Q: What surface of the target does the binder cover?

A: The target is pyridoxamine 5'-phosphate oxidase from Actinomycetes, and the site is a patch of strands, loops and a little helix that mixes exposed backbone with nonpolar and charged side chains. A 72-residue minibinder meets it with its second and third helices and the loop between them. Every structure and outcome here is computed, and none comes from measurement.

Q: These are the starting sequences.

Target: MTHTSWAAFEKAEPEFAAAVQARFAQYPHHVLATLRKDGSPRVAGLNVDIRGGELWLGMMAGSMKARDLQRDPRFALHTNPGEGETMPDGDVRISGRAVELVDPPELHRYAEETETPHPFHLFYADLTEVVRITVQGDDLVVRSWTPDHGLRTQRRGNDDEPPREDPAPGA

Binder: GIEDLNFEEVLSQIDEVLAEILEYGKDGNSQIIFMAREFHAEAYDEDTKEKNAKLLLKAARNYLKHVERKAQ

Modelled complex:
């Protein structure tokens, strides 16, 4: 089964992935959106970890967000907005599908490396889209990556003109 | 044991465990406070059933032990 791992994303766009990872590392807690049984959204906090080539989503045993993902694996993840009223490091949004890790030796290794008390649920991400939004000079800069189109960058200045798209990297 | 508790008793035990966890977070430890808030939100989620709450209680007790050990 082909899944778009963190490692695959990082290999495709190492500088962009490093910037995304650095933004997640600024705070331990981030925001996860999942789908309830009736399709309505659920929003919850969680710890997020980038480790061993995967983006990990750890959840309490018994949590409704874990039950949501077991039923419908689609998620959206937003970085903690932090205290920054300026946007020096930007915001990150990730969409994907959560895949539960159920193998006991792997769960134990993860728990030891991260000091996570049992019991818990652990999912790794099959990435669909990674978006980073920053301000650079007078421009609002939106970078989006998917496995299909790669990294795209749009810039919007402080005027009423539509956004401009940068050339694709390596073209 | 936890399996012997009904839903009301499980929630009562969770309330007691969360009070102890929050005592460790009294000095402003953001991770401890965050975990206590998330345990509460999950336990009192309208979709949470007795089986889910029993798992949450076990997880909360283990988290308390983890926090107690790190404070020593």
């Amino acid at each position: 089964m082909t899944h778009t791992s963190w490692a695959a994303f990082e290999k495709a766009e190492p500088e962009f992935a490093a910037a995304v990872q650095a933004r997640f590392a600024q705070y331990p807690h981030h925001v996860l959106a999942t789908l309830r049984k009736d399709g309505s959204p659920r929003v919850a906090g969680l710890n997020v970890d980038i480790r061993g080539g995967e983006l990990w989503l750890g959840m309490m045993a018994g949590s409704m967000k874990a039950r949501d993902l077991q039923r419908d694996p689609r998620f959206a993840l937003h970085t903690n907005p932090g205290e920054g009223e300026t946007m020096p490091d930007g915001d990150v949004r990730i969409s994907g599908r959560a895949v539960e890790l159920v193998d006991p030796p792997e769960l134990h290794r993860y728990a030891e490396e991260t000091e996570t008390p049992h019991p818990f649920h652990l999912f790794y991400a099959d990435l669909t889209e990674v978006v980073r939004i920053t301000v650079q000079g007078d421009d609002l800069v939106v970078r989006s990556w998917t496995p299909d189109h790669g990294l795209r960058t749009q810039r919007r200045g402080n005027d009423d003109e539509p956004p401009r798209e940068d050339p694709a990297p390596g073209a | 044991g936890i399996e012997d508790l009904n839903f009301e008793e499980v929630l009562s035990q969770i309330d007691e465990v969360l009070a102890e966890i929050l005592e460790y977070g009294k000095d402003g430890n953001s991770q401890i406070i965050f975990m206590a808030r998330e345990f509460h939100a999950e336990a009192y989620d309208e979709d949470t059933k007795e089986k889910n709450a029993k798992l949450l209680l076990k997880a909360a007790r283990n988290y308390l032990k983890h926090v107690e050990r790190k404070a020593q």

What does N52R/L55F/K70Y do to the binder?

A: Predicted affinity falls sharply. In the starting design, Asn52 and Leu55 on the third helix lie against the target's Ala61, Gly62 and Met64, while Lys70 forms a salt bridge with its Glu115. The variant has no reliable pose. Bulkier side chains may crowd that loop, and tyrosine cannot supply lysine's charge, but no single edit can be blamed.

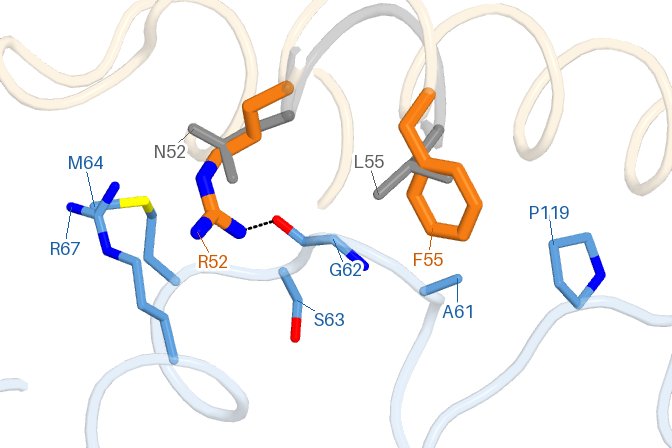
N52R and L55F near target Ala61, Gly62, Met64 and Arg67, with old side chains gray, new ones orange and target residues blue. Only one of the repeated predictions is pictured each time, with dashes for its possible hydrogen bonds; the text follows the consensus of the predictions, so the two can differ.

Q: What about E42R?

A: It ranks worse than the starting design. Glu42, on the second helix, rests against the target's Ser63, hydrogen-bonds to the Met64 backbone and pairs with Lys65. Arginine's placement is uncertain, but it probably suits neither a backbone that donates hydrogen bonds nor a positive neighbor.

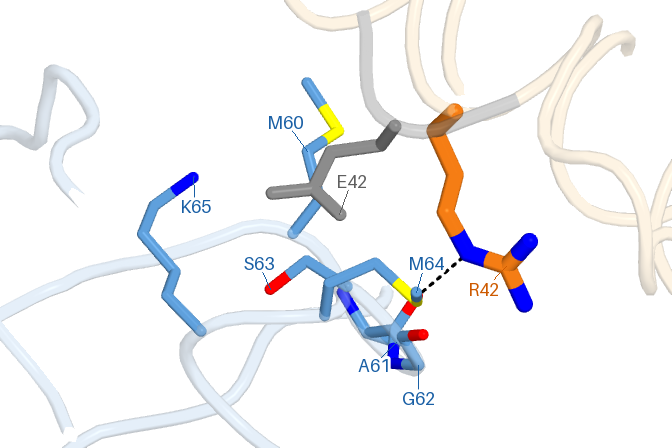
E42R beside target Ser63, Met64 and Lys65.

Q: How does N52D fare?

A: The calculation strongly favors it, and it becomes the current lead. Aspartate keeps asparagine's packing against the target's Gly62 and Met64 and adds a salt bridge to Arg67. The binder's loop residue Glu46 also gains a salt bridge, to target Arg36. The two side chains are nearly the same shape, so the benefit likely comes from adding negative charge without disturbing the fit.

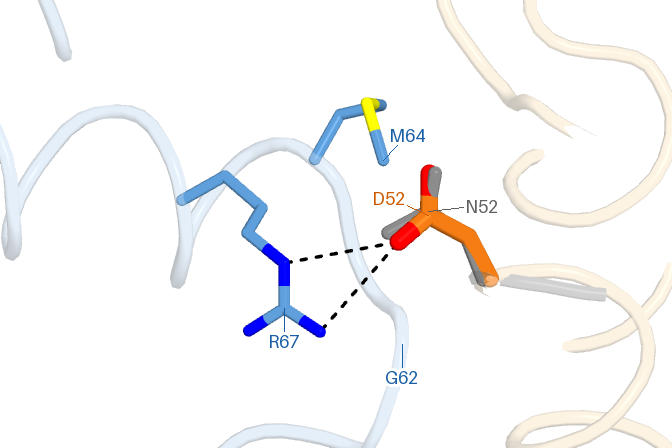
N52D with target Gly62, Met64 and Arg67.

Q: And S30R/E38K/T48P?

A: This design underperforms the current lead by a wide margin in silico. Ser30 and Thr48 only graze the target, whereas Glu38, on the second helix, lies against its Gly45 and Met60 and pairs with Lys65. No dependable pose emerges. Lysine facing lysine could repel, and proline could distort the binder's loop, but these effects cannot be separated.

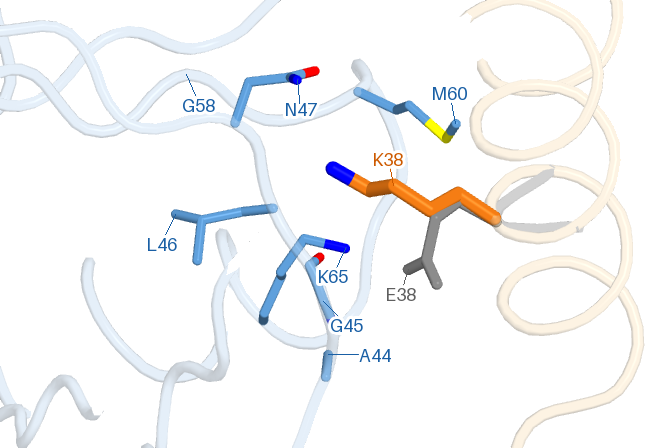
E38K, laid onto the earlier design's pose, near target Gly45, Met60 and Lys65.

Q: What happens with D47N/D52Q?

A: The pair is predicted to diminish binding greatly. Asp47, in the binder's loop, has salt bridges to target Arg36 and Arg42; asparagine loses them and only brushes Met64. Gln52 still touches Gly62 but gives up Met64 and Arg67. Elsewhere, the binder's Gln31 loses its hydrogen bond to His29, Glu46 its bridge to Arg36, and Leu55 its contact with Gly62. Neutral amides seem to be poor substitutes for this pair of acids among the target's arginines.

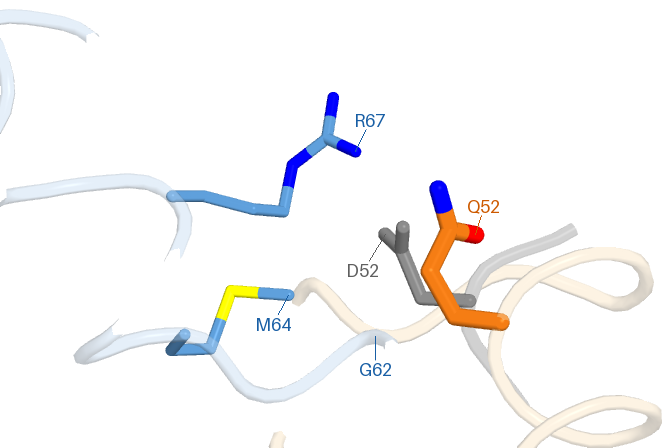
D52Q near target Gly62, Met64 and Arg67.

Q: What does Q31H do?

A: The calculation disfavors it. Gln31, early in the second helix, hydrogen-bonds to the target's His29 and Asn47. Histidine keeps only the link to His29, perhaps because its rigid ring cannot reach both partners as a flexible side chain can.

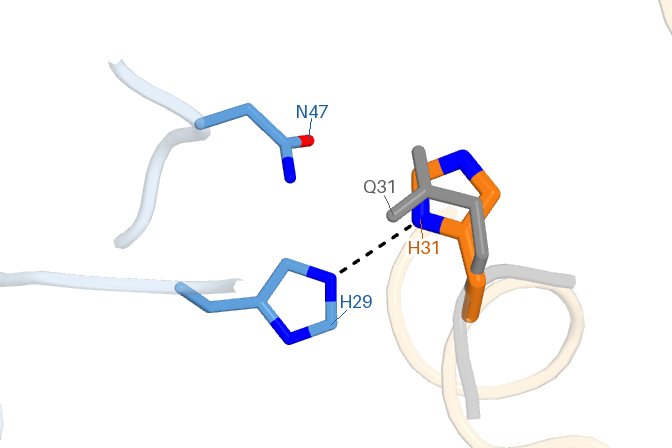
Q31H beside target His29 and Asn47.

Q: How about Q31E/N62S?

A: Predicted affinity rises, making this the current lead. Glu31 retains the hydrogen bonds to target His29 and Asn47. On the third helix, Ser62 bonds to the backbone of target His118, as asparagine did. With the partners unchanged, the contacts do not explain the gain, and either edit could be responsible.

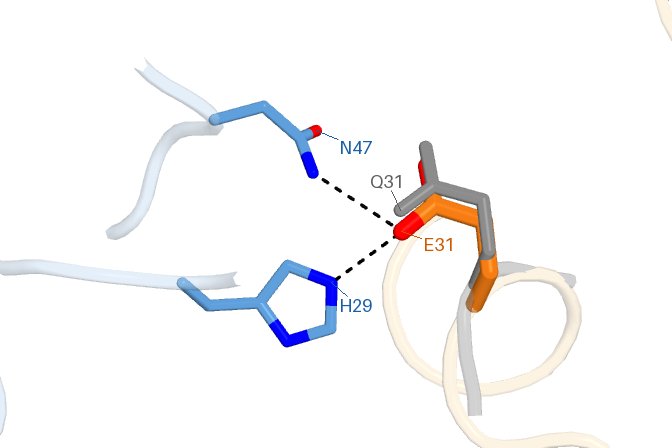
Q31E with target His29 and Asn47.

Q: What comes of L56S/A59L?

A: It ranks far worse. Leu56, on the third helix, covers the target's Met60 and Gly62, while serine makes no lasting contact. Leu59 keeps alanine's contact with Pro119 and also reaches Ala61, and the binder's Glu42 now touches Met60. However, the binder's Asp52 comes away from Gly62, and Leu55 from both Ala61 and Gly62. Removing nonpolar bulk at one position and adding it at another may unseat the helix from this loop.

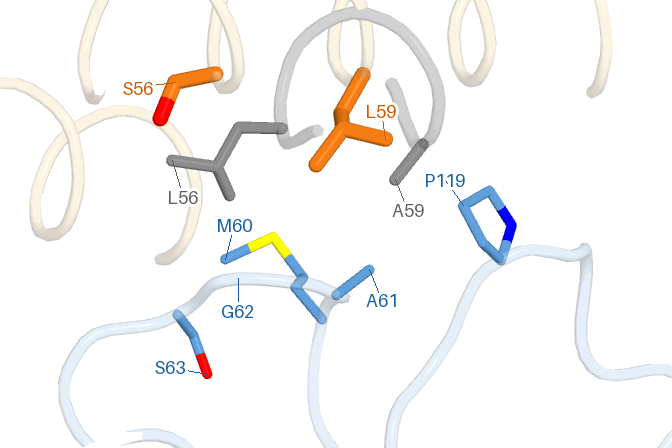
L56S and A59L near target Met60, Ala61, Gly62 and Pro119.

Q: And K58I?

A: Predicted affinity is essentially unchanged, so the current lead stays. Lysine and isoleucine at this third-helix position both lean on the target's Pro119. The proline ring presumably needs only some hydrocarbon beside it, which either provides.

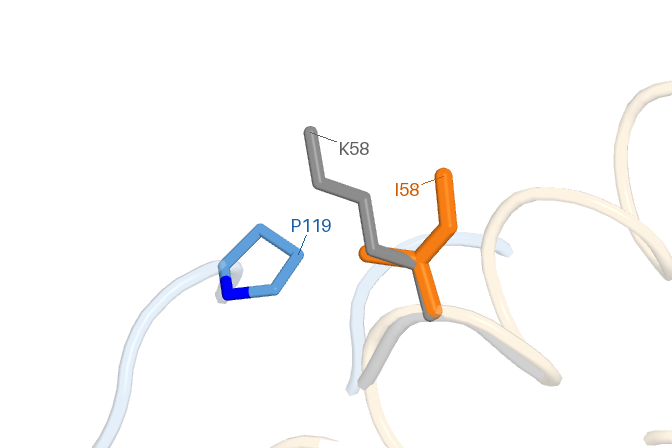
K58I next to target Pro119.

Q: What does Q13E do?

A: It ranks about level with the current lead and is not kept. Position 13 is on the first helix, where neither glutamine nor glutamate has a persistent contact with the target. Extra negative charge this far from the interface appears to matter little.

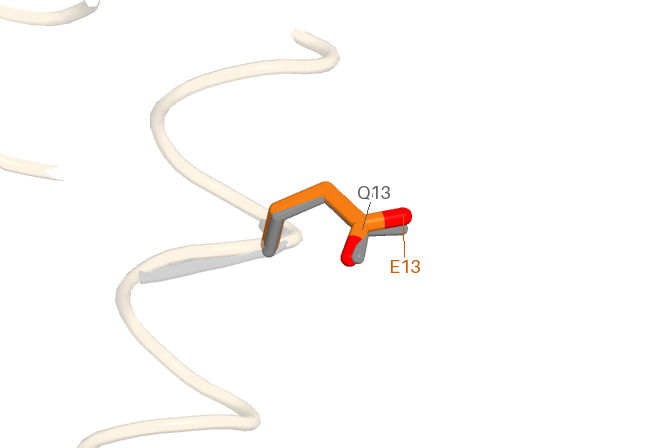
Q13E, with no target residue close enough to be drawn.

Q: How does E31F fare?

A: The calculation strongly disfavors it. Glutamate's hydrogen bonds to target His29 and Asn47 give way to a phenyl ring resting on Pro28 and Asn47. Together with the histidine result, this suggests that the spot needs a side chain able to bond to both polar partners, and that packing is no replacement.

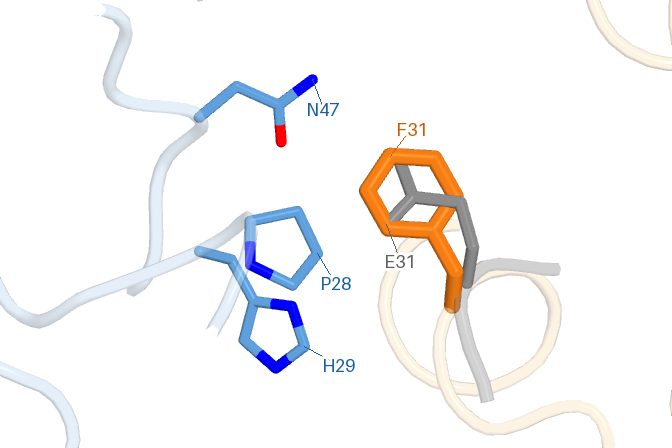
E31F near target Pro28, His29 and Asn47.

Q: What about F39W/E42I/S62F?

A: Predicted affinity falls steeply. In the current lead, Phe39 on the second helix sits against target Met60, Glu42 engages the Met64 backbone and Lys65, and Ser62 bonds to the His118 backbone. The variant cannot be placed with confidence. Isoleucine and phenylalanine side chains cannot make those polar links, and tryptophan may be too large, though the share of each is unknown.

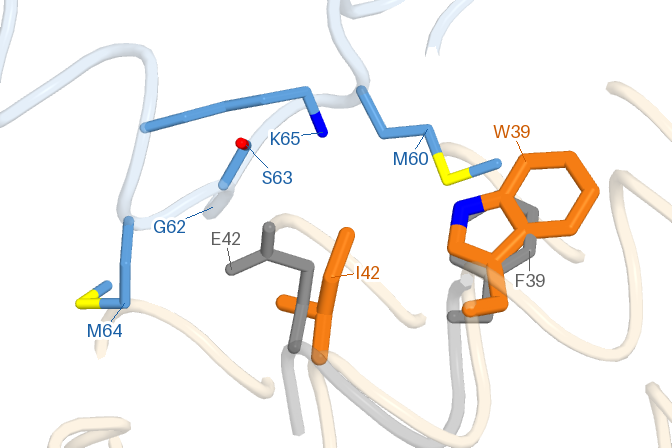
F39W and E42I near target Met60, Ser63, Met64 and Lys65.

Q: And E42K/S62D?

A: In silico, it badly underperforms the current lead. Again the pose is uncertain, so any explanation is an inference. Lys42 would put positive charge where glutamate pairs with target Lys65, echoing the arginine result. Asp62 might also be a poor stand-in for serine against the backbone of target His118.

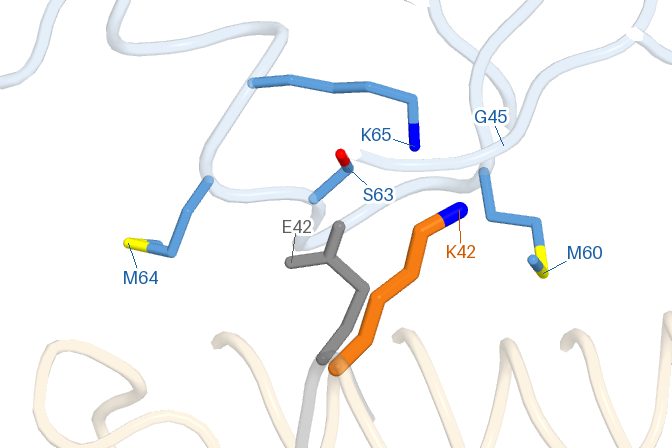
E42K beside target Ser63, Met64 and Lys65.

Q: What happens with S30E/E38Q/K58I?

A: The combination is predicted to boost binding and becomes the current lead. Glu30, like serine, only skims target His29, and Ile58 keeps lysine's contact with Pro119. Gln38 still lies against Gly45 and Met60 but loses the salt bridge to Lys65, so that bridge appears dispensable in this setting. The contacts offer no clear reason for the gain. K58I alone makes little difference, which hints at the other edits or their joint effect.

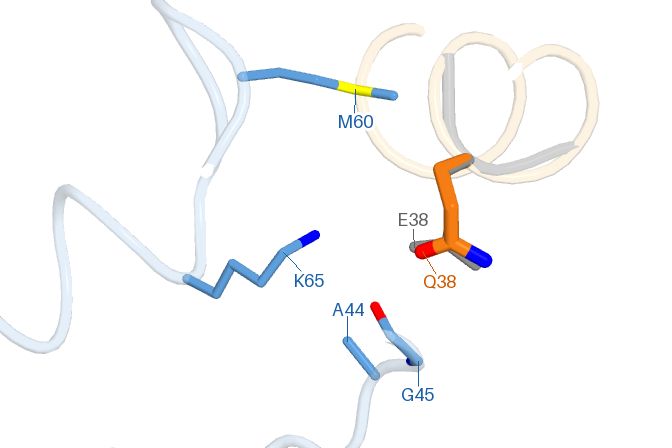
E38Q near target Gly45, Met60 and Lys65.

Q: How does D52N/S62N/H66F fare?

A: It ranks worse than the current lead. Asn52 stays against target Gly62 and Met64 but loses the salt bridge to Arg67. Asn62 keeps the bond to the His118 backbone, and Phe66, on the third helix, touches Glu115 and Pro117 as histidine does. The lost bridge is the likeliest cause, given the result for N52D alone, although the other edits may contribute.

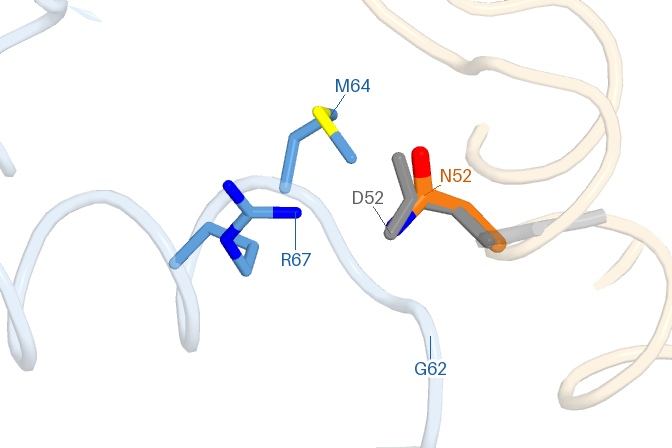
D52N with target Gly62, Met64 and Arg67.

Q: Which design is best overall?

A: The one carrying S30E/Q31E/E38Q/N52D/K58I/N62S. It ranks far better than the start, and its interface is predicted with confidence.

Final binder: GIEDLNFEEVLSQIDEVLAEILEYGKDGNEEIIFMARQFHAEAYDEDTKEKDAKLLLIAARSYLKHVERKAQ

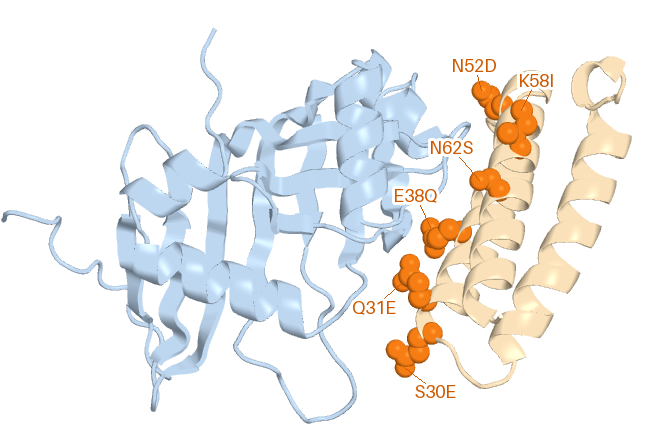
The final complex, with the target pale blue, the binder pale orange and side chains that differ from the start as orange spheres.

Q: What does this target want from a binder?

A: The predictions favor acidic side chains facing its positive ones: Asp52 at target Arg67, Glu42 at Lys65 and the Met64 backbone, and the loop's Asp45, Glu46 and Asp47 at Arg36 and Arg42. The evidence is cleanest at positions 52 and 42, which have single edits behind them. Position 31 does best with glutamate or glutamine linking target His29 and Asn47. Position 62 keeps its bond to the His118 backbone with serine or asparagine, while 58 accepts lysine or isoleucine.

In the modelled interface, the binder's Phe34, Met35, Phe39, Leu55, Leu56 and Ala59 supply nonpolar cover around target Gly45, Met60, Gly62 and Pro119, and Lys70 pairs with Glu115. None of these is changed on its own, so their individual importance is uncertain.

The predictions argue against positive charge at 42, rings at 31 and loss of the acid at 52. Less certainly, because the edits come in groups, they also discourage lysine at 38, neutralizing Asp47, shrinking Leu56 and adding bulk against the target's loop from Met60 to Ser63.